# Side-chain replacements in an antibody Fv against a clostridial Se/S carrier-like protein

The target was a putative Se/S carrier protein-like domain-containing protein from Clostridia, or possibly one domain of it.

Target sequence: MKEKVLTTMVTFETTTQAIAMERECKKNKFTGRLIPVPREISASCGLAWKCGEQNEEETASYMKEQDLEYEKIYRILA

Starting antibody Fv: VH: QVQLQESGPGLVKPSQTLSLTCSFSGFSVTDPGFFVGWIRQPSGKGLEWLAHITFKDWKEYNPSLKSRLTISKDTSKNQVSLKITSVTAADTAVYFCAHLGIERLAYEYWGQGTLVTVSS VL: DIQMTQSTSSLSASVGDRVTITCRASQSIDGYLNWYQQKPGKAVKLLIYYGSNLQSGVPSRFSGSGSGTDYTLTISSLQQEDFATYFCQQTYGQPLTFGQGTKLEIK

Predicted structure:
């Protein structure tokens, strides 16, 4: 059984925003990966970024620094 | 087993609307991660991306063709459709539907393609 | 838009040959490049994703390499079933654009 941990997730309005997140995060070693957005999230293009160890504040600061657009940042138990 | 199959009219007259359908087995248009695009290939030429649609019904179109394209999905039939209005001979091509894998950002599954010829 | 150029439209080769196919991007794409195989009347097949990762079920004779703007697909020992058209595609930014293809033919 896999232990669940509190994880930061970012949602996007467009697939362009999501691809930009993937590209910049990989370039700058901001750990994470693209996933399908959970069914429970009604707004979104269908893509989300699941962060590695970063918290909400670190993620928001990084995205501001890189001028990355997004819909919303969540903390989820995953 | 994941499979995609295109269905189209074969022959369309200039100025008409071309309608294409992609049918799926092994996955649903409502599954998280459903992400299907349309790609075409004119004879002897490269591949041109046309449009895509996600399980959240988010849609994007090739800007050069945007005014003529409409993509939609039908949950009850488990299908995606593409319409191209005001066709000309330049729209003659083999049309593919394909599923984009989110984690790999690659078209992992393709249909066999359907030829559409625009001719008087 | 990022333009993808496959400078060679066709290649002739014999079974057993080592074959390289090249693809050049109009800007750096940081390894966000896929390779596909196309045979007439058949579904297109993904071979390589993100520059060098081999897709499940693809023979190990296929490999991808490159960086920046220049990428290569290599077939280390050509087999009869490898005669096909090969396309690259960038996934660095939308629209996700393709090269025009390289047809690999029997010499």
């Amino acid at each position: 059984m896999k232990e669940k941990v509190l994880t930061t997730m970012v949602t996007f309005e467009t697939t362009t925003q999501a691809i930009a997140m993937e590209r910049e995060c990989k370039k700058n070693k901001f750990t994470g990966r693209l996933i399908p957005v959970p069914r429970e999230i009604s707004a979104s293009c269908g893509l989300a970024w699941k962060c590695g160890e970063q918290n909400e504040e670190e993620t928001a600061s990084y995205m501001k620094e890189q001028d990355l657009e997004y819909e919303k940042i969540y903390r989820i138990l995953a | 087993q994941v499979q995609l199959q295109e269905s189209g009219p074969g022959l369309v007259k200039p100025s008409q609307t071309l309608s294409l359908t992609c049918s799926f087995s092994g996955f649903s248009v409502t599954d998280p991660g459903f992400f299907v695009g349309w790609i075409r290939q004119p004879s002897g030429k490269g591949l041109e991306w046309l449009a895509h649609i996600t399980f959240k019904d988010w849609k994007e179109y090739n800007p050069s063709l945007k005014s003529r394209l409409t993509i939609s999905k039908d949950t009850s039939k488990n299908q995606v459709s593409l319409k191209i209005t005001s066709v000309t001979a330049a729209d003659t091509a083999v049309y593919f539907c394909a599923h984009l894998g989110i984690e790999r950002l690659a078209y992992e599954y393709w249909g066999q393609g359907t030829l559409v010829t625009v001719s008087s | 838009d990022i333009q993808m150029t496959q400078s060679t439209s066709s290649l002739s080769a014999s079974v057993g040959d080592r074959v390289t196919i090249t693809c050049r991007a109009s800007q750096s794409i940081d390894g966000y490049l896929n390779w596909y195989q196309q045979k007439p009347g058949k579904a297109v097949k993904l071979l390589i994703y993100y520059g060098s990762n081999l897709q499940s079920g693809v023979p190990s004779r296929f490999s991808g390499s490159g960086s920046g703007t220049d990428y290569t697909l290599t077939i280390s020992s050509l087999q009869q079933e490898d005669f096909a058209t090969y396309f690259c595609q960038q996934t660095y930014g939308q629209p996700l654009t393709f090269g025009q293809g390289t047809k690999l033919e029997i010499k």

Numbering is sequential along each chain; binder residues carry VH or VL, and unprefixed residues belong to the target. The site comprised a helical face from T15 to K27, a hydrophobic strand patch of L34, I35, P36 and L47, and loops at E13–T14 and from V37 to G46. All structures and outcomes here were computed, and none was measured.

Each trial was compared with the working design, the best variant up to that point.

## 1. VH F55N and VL Y50Q

In the starting design, VH F55 lay against V37 and G46, and VL Y50 against K26. The key point about this pair was that it greatly weakened the predicted interaction. The variant could not be placed reliably on the target. Loss of aromatic packing was a plausible cause, though neither replacement was tested alone.

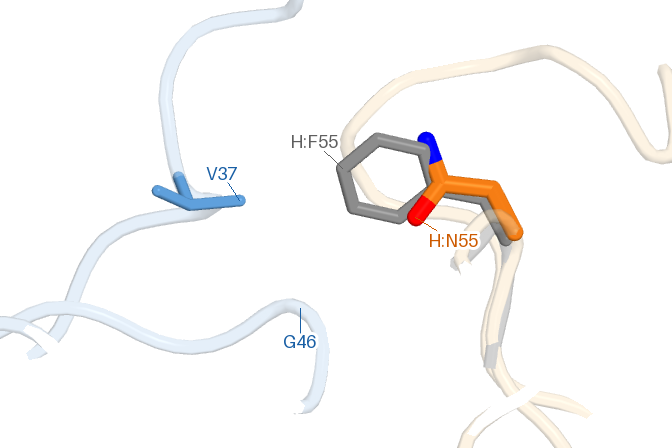
VH F55N near V37 and G46, overlaid on the earlier design's pose, with the old side chain gray, the new one orange and target residues blue. Dashes in these pictures mark polar contacts in a single prediction; the text counts only contacts that most of the models share.

## 2. VL T91V and VL L96F

Both original residues, in CDR-L3, only grazed I19. The replacements left the Fv a stronger predicted binder, and both entered the working design. VL V91 remained peripheral, but VL F96 now rested on I19, as did VH L105. Better burial of this hydrophobic helix residue may have outweighed contacts lost elsewhere, although the gain belonged to the pair.

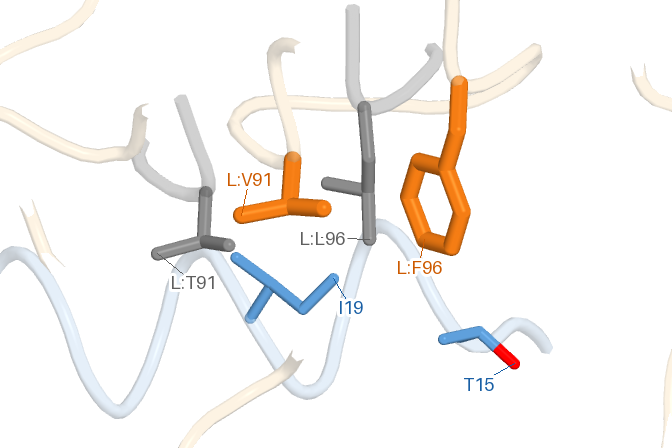
VL T91V and VL L96F with T15 and I19.

## 3. VH W58H

VH W58, in CDR-H2, leaned on E13 and C45. According to the model, histidine likely enhanced binding, and it was carried forward. VH H58 kept the C45 contact and hydrogen-bonded to the backbone of E13. A compact polar ring appeared to suit this loop edge better than the bulky indole.

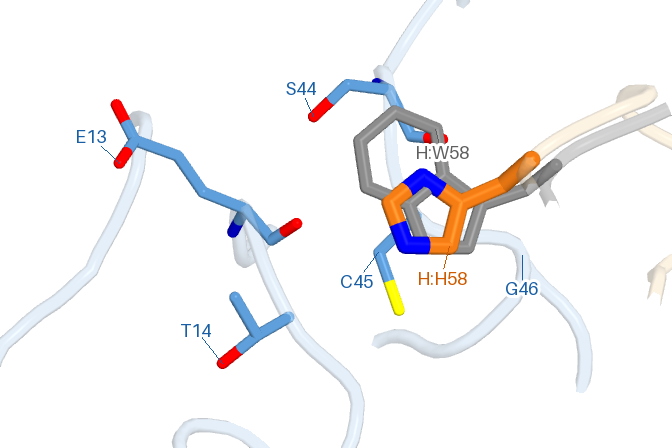
VH W58H among E13, T14 and S44–G46.

## 4. VL Y32N

VL Y32, in CDR-L1, covered I19 and R23 and hydrogen-bonded to E22 and the R23 backbone. After the replacement, the Fv was predicted to bind more loosely, so tyrosine stayed. Asparagine scarcely reached R23, and nearby VL D30 lost its salt bridge to that residue. The amide was probably too short to span the helix face.

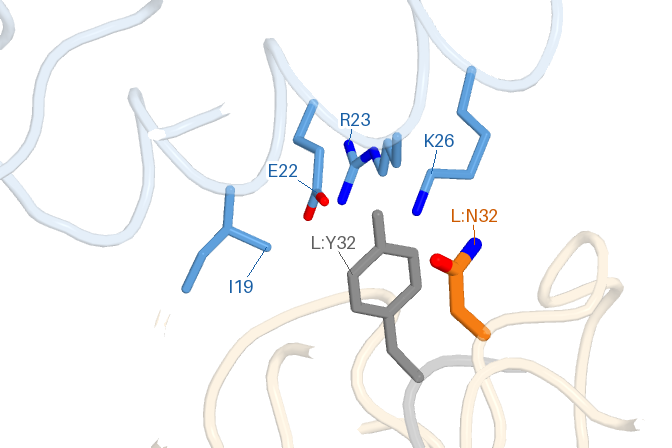
VL Y32N facing I19, E22, R23 and K26.

## 5. VH L105N

VH L105, in CDR-H3, contacted I19 and L34. The main result was a much weaker predicted interaction, and leucine was retained. Asparagine lost L34 and merely brushed I19. Although similar to leucine in size, it presumably made a poor partner for these hydrocarbon side chains because of its polarity.

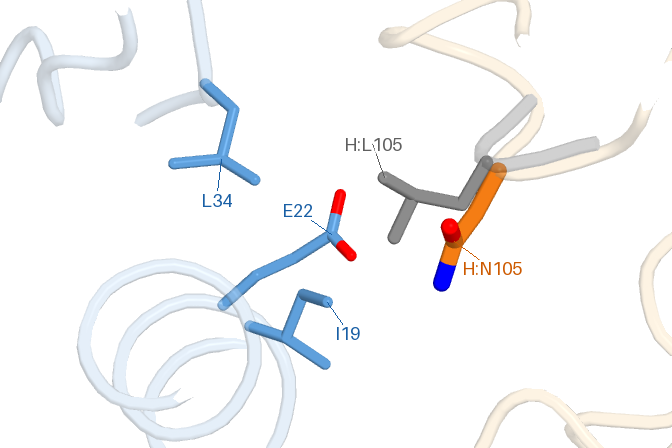
VH L105N with I19, E22 and L34.

## 6. VH H58L and VL Y32D

VH H58 bonded to the E13 backbone and touched C45, while VL Y32 engaged I19, E22 and R23. The pair made the Fv a weaker binder in the prediction and was dropped. VH L58 met T14 and C45 without a hydrogen bond. VL D32 formed a salt bridge with R23, but VL D30 now lay near the like-charged E24. The new ion pair apparently did not repay the lost packing and hydrogen bonds.

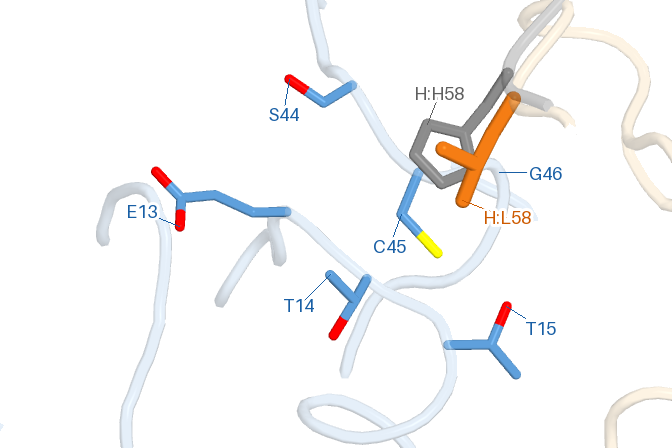
VH H58L between E13–T15 and S44–G46.

## 7. VH E60Y

VH E60 touched T14 and hydrogen-bonded to the side chain and backbone of T15. The model indicated that tyrosine likely diminished binding sharply, and glutamate remained. The ring found no stable contact, and VH H52 lost its packing against T15. A carboxylate can accept hydrogen bonds at the start of a helix, a role the bulky phenol probably could not fill.

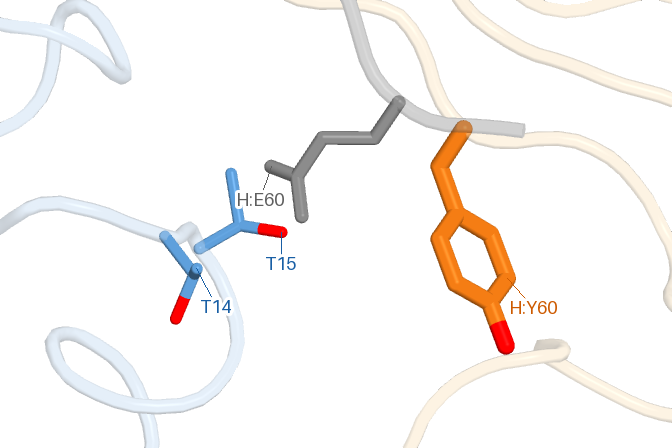
VH E60Y beside T14 and T15.

## 8. VH K56R and VL V91S

VH K56 lay along V37 and G46 and bonded to the backbones of R39 and I41; VL V91 grazed I19. After these replacements, the Fv was expected to bind about as before, and neither was kept. Arginine bonded to the backbones of P38 and I41 and also reached S42 and C45, while serine stayed marginal. Either long cation seemed able to serve the loop's carbonyls, though opposing effects could have cancelled.

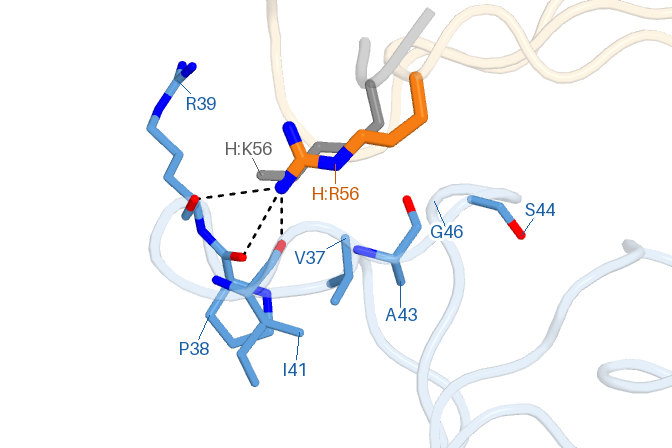
VH K56R with loop residues including V37, P38, R39 and I41.

## 9. VL D30L

VL D30 rested against R23 and formed salt bridges with R23 and K27. What stood out was a greatly weakened predicted interaction, so aspartate stayed. Leucine still touched R23 but could not pair with either charge, and VH L105 lost L34. Charge complementarity probably mattered at this basic end of the helix.

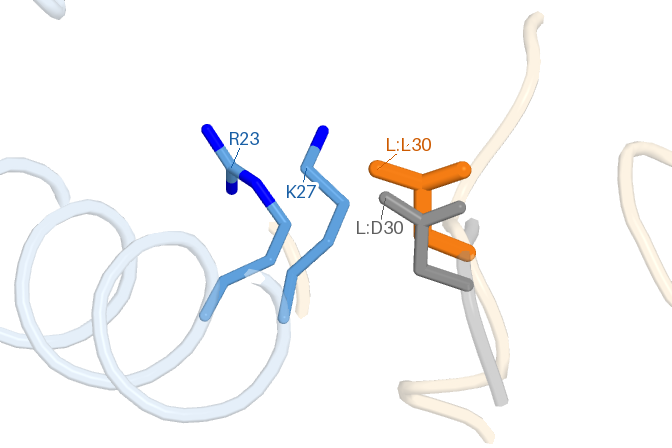
VL D30L opposite R23 and K27.

## 10. VH D31T and VH H58Y

VH D31 only skimmed R39, whereas VH H58 engaged C45 and the E13 backbone. The pair left a far weaker predicted binder and was set aside. VH T31 remained peripheral. VH Y58 spread over T14, T15, S44 and C45, but the E13 bond vanished, as did bonds from VH H52 and VH E60 to T15. The larger ring may have disturbed this polar network, although the lost aspartate charge could also have contributed.

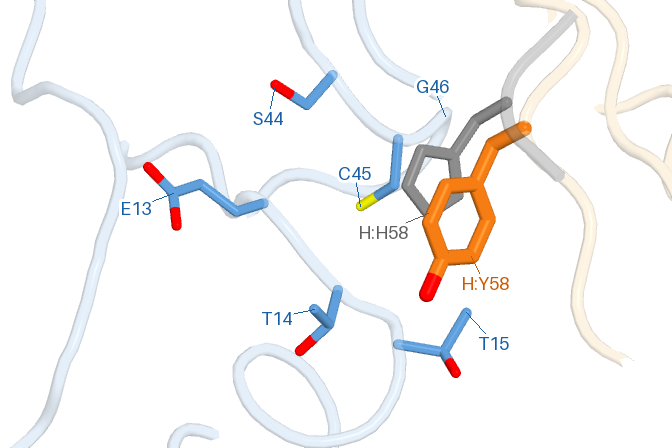
VH H58Y between E13–T15 and S44–G46.

## 11. VH H58T and VL Y32W

VH H58 met E13 and C45 in the loops, and VL Y32 met I19, E22 and R23 on the helix. By the model's account, the pair likely diminished binding severely, and the working design stood. No dependable bound arrangement emerged, so contacts could not explain the result or divide it between the replacements.

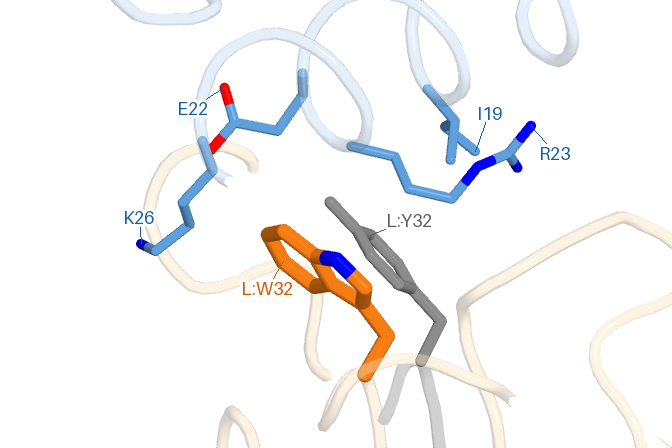
VL Y32W with I19, E22, R23 and K26.

## 12. VH G33N and VL Q94L

VH G33 hardly reached P36, and VL Q94 made side-chain and backbone hydrogen bonds with T16. After both replacements, modelled binding was about unchanged, and neither was adopted. VH N33 stayed at the fringe, while VL L94 lay against T16. Nonpolar contact may have roughly offset the lost hydrogen bonds.

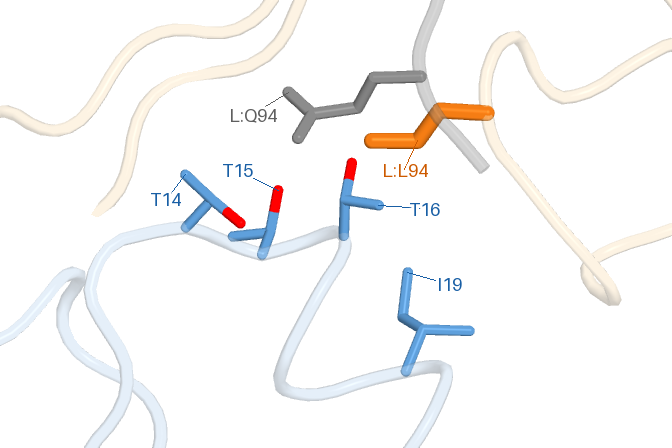
VL Q94L near T14–T16 and I19.

## 13. VL V91S and VL Q94L

VL V91 sat at the edge of I19, and VL Q94 hydrogen-bonded to T16. The point to note was that this combination strengthened the predicted interaction, and both replacements joined the working design. VL S91 still made little contact, but VL L94 now covered I19 as well as T16, and VH H58 gained a bond to the T15 backbone. The VL D30 salt bridge to R23 was lost.

Each replacement had appeared in a neutral pair, in trial 8 or 12. Serine may have let leucine settle onto I19, or their earlier partners may have masked a benefit.

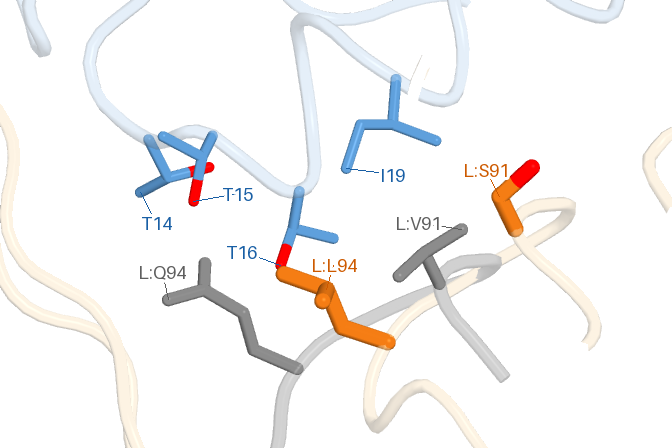
VL V91S and VL Q94L near T14–T16 and I19.

## 14. VH T54M and VL L94Y

VH T54 hydrogen-bonded to the C45 backbone, and VL L94 covered T16 and I19. The replacements left the Fv a much weaker predicted binder and were discarded. Its position on the target was too uncertain to assign contacts. Methionine lacked the threonine hydroxyl and both new residues were larger, so a lost bond or crowding could have been responsible.

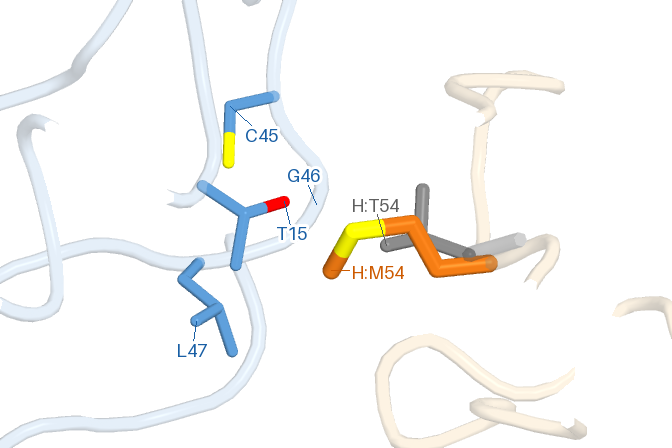
VH T54M with T15 and C45–L47.

## 15. VH L105Y and VL Y32F

VH L105 now touched E22 and L34, while VL Y32 lay across E22, R23 and K26 and hydrogen-bonded to E22. The model suggested that the pair likely diminished binding greatly, and it was not kept. VH Y105 contacted I19 and L34. VL F32 contacted I19, E22 and R23 but had no hydroxyl to bond with E22. VH F35 also lost T15, and VL L94 lost T16. The missing hydroxyl, the added bulk in CDR-H3, or both may have unsettled the fit.

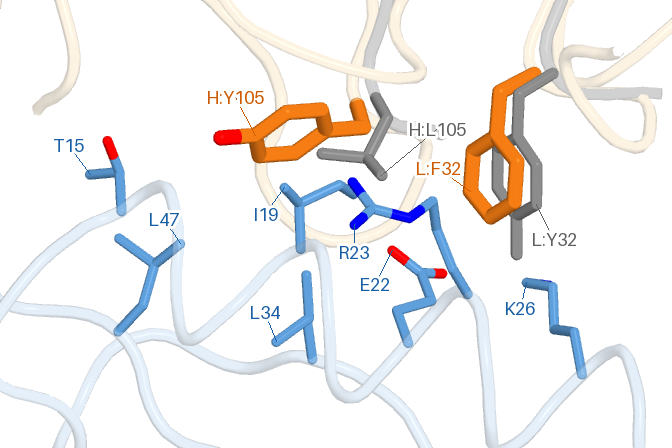
VH L105Y and VL Y32F with residues including I19, E22, R23 and L34.

## The final design and the target's preferences

The best design was that of trial 13, which ranked far above the start in predicted binding. It differed from the start by VH W58H, VL T91S, VL Q94L and VL L96F.

Final sequence: VH: QVQLQESGPGLVKPSQTLSLTCSFSGFSVTDPGFFVGWIRQPSGKGLEWLAHITFKDHKEYNPSLKSRLTISKDTSKNQVSLKITSVTAADTAVYFCAHLGIERLAYEYWGQGTLVTVSS VL: DIQMTQSTSSLSASVGDRVTITCRASQSIDGYLNWYQQKPGKAVKLLIYYGSNLQSGVPSRFSGSGSGTDYTLTISSLQQEDFATYFCQQSYGLPFTFGQGTKLEIK

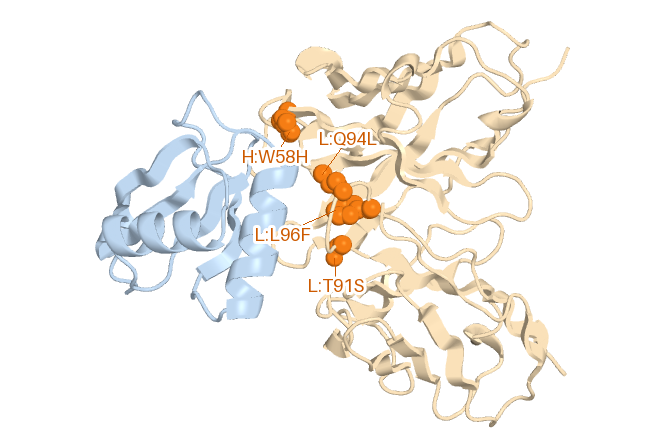
The final complex, with the target pale blue, the binder pale orange and side chains that differ from the start as orange spheres.

The predictions favored a hydrophobic center flanked by polar contacts. Leucine at VL 94 and phenylalanine at VL 96 covered I19, with serine at VL 91 alongside, although these were only tested in pairs. Leucine at VH 105 met L34, and the unvaried VH I102 and VH F35 covered more of the strand patch.

Around the loops, they favored hydrogen-bonding partners for the target backbone: threonine at VH 54, a long cation at VH 56 and compact histidine at VH 58, with aromatic VH F55 against V37. Along the helix, they favored glutamate at VH 60 near T15 and T16, tyrosine at VL 32 against E22, and aspartate at VL 30 near R23 and K27.

The changes most clearly to avoid, by prediction, were a polar amide at VH 105, a short side chain at VL 32, and exchange of the acid at VH 60 or VL 30 for an aromatic or aliphatic residue. Paired trials also cautioned, less directly, against added bulk at VH 54, VH 58, VH 105, VL 32 and VL 94.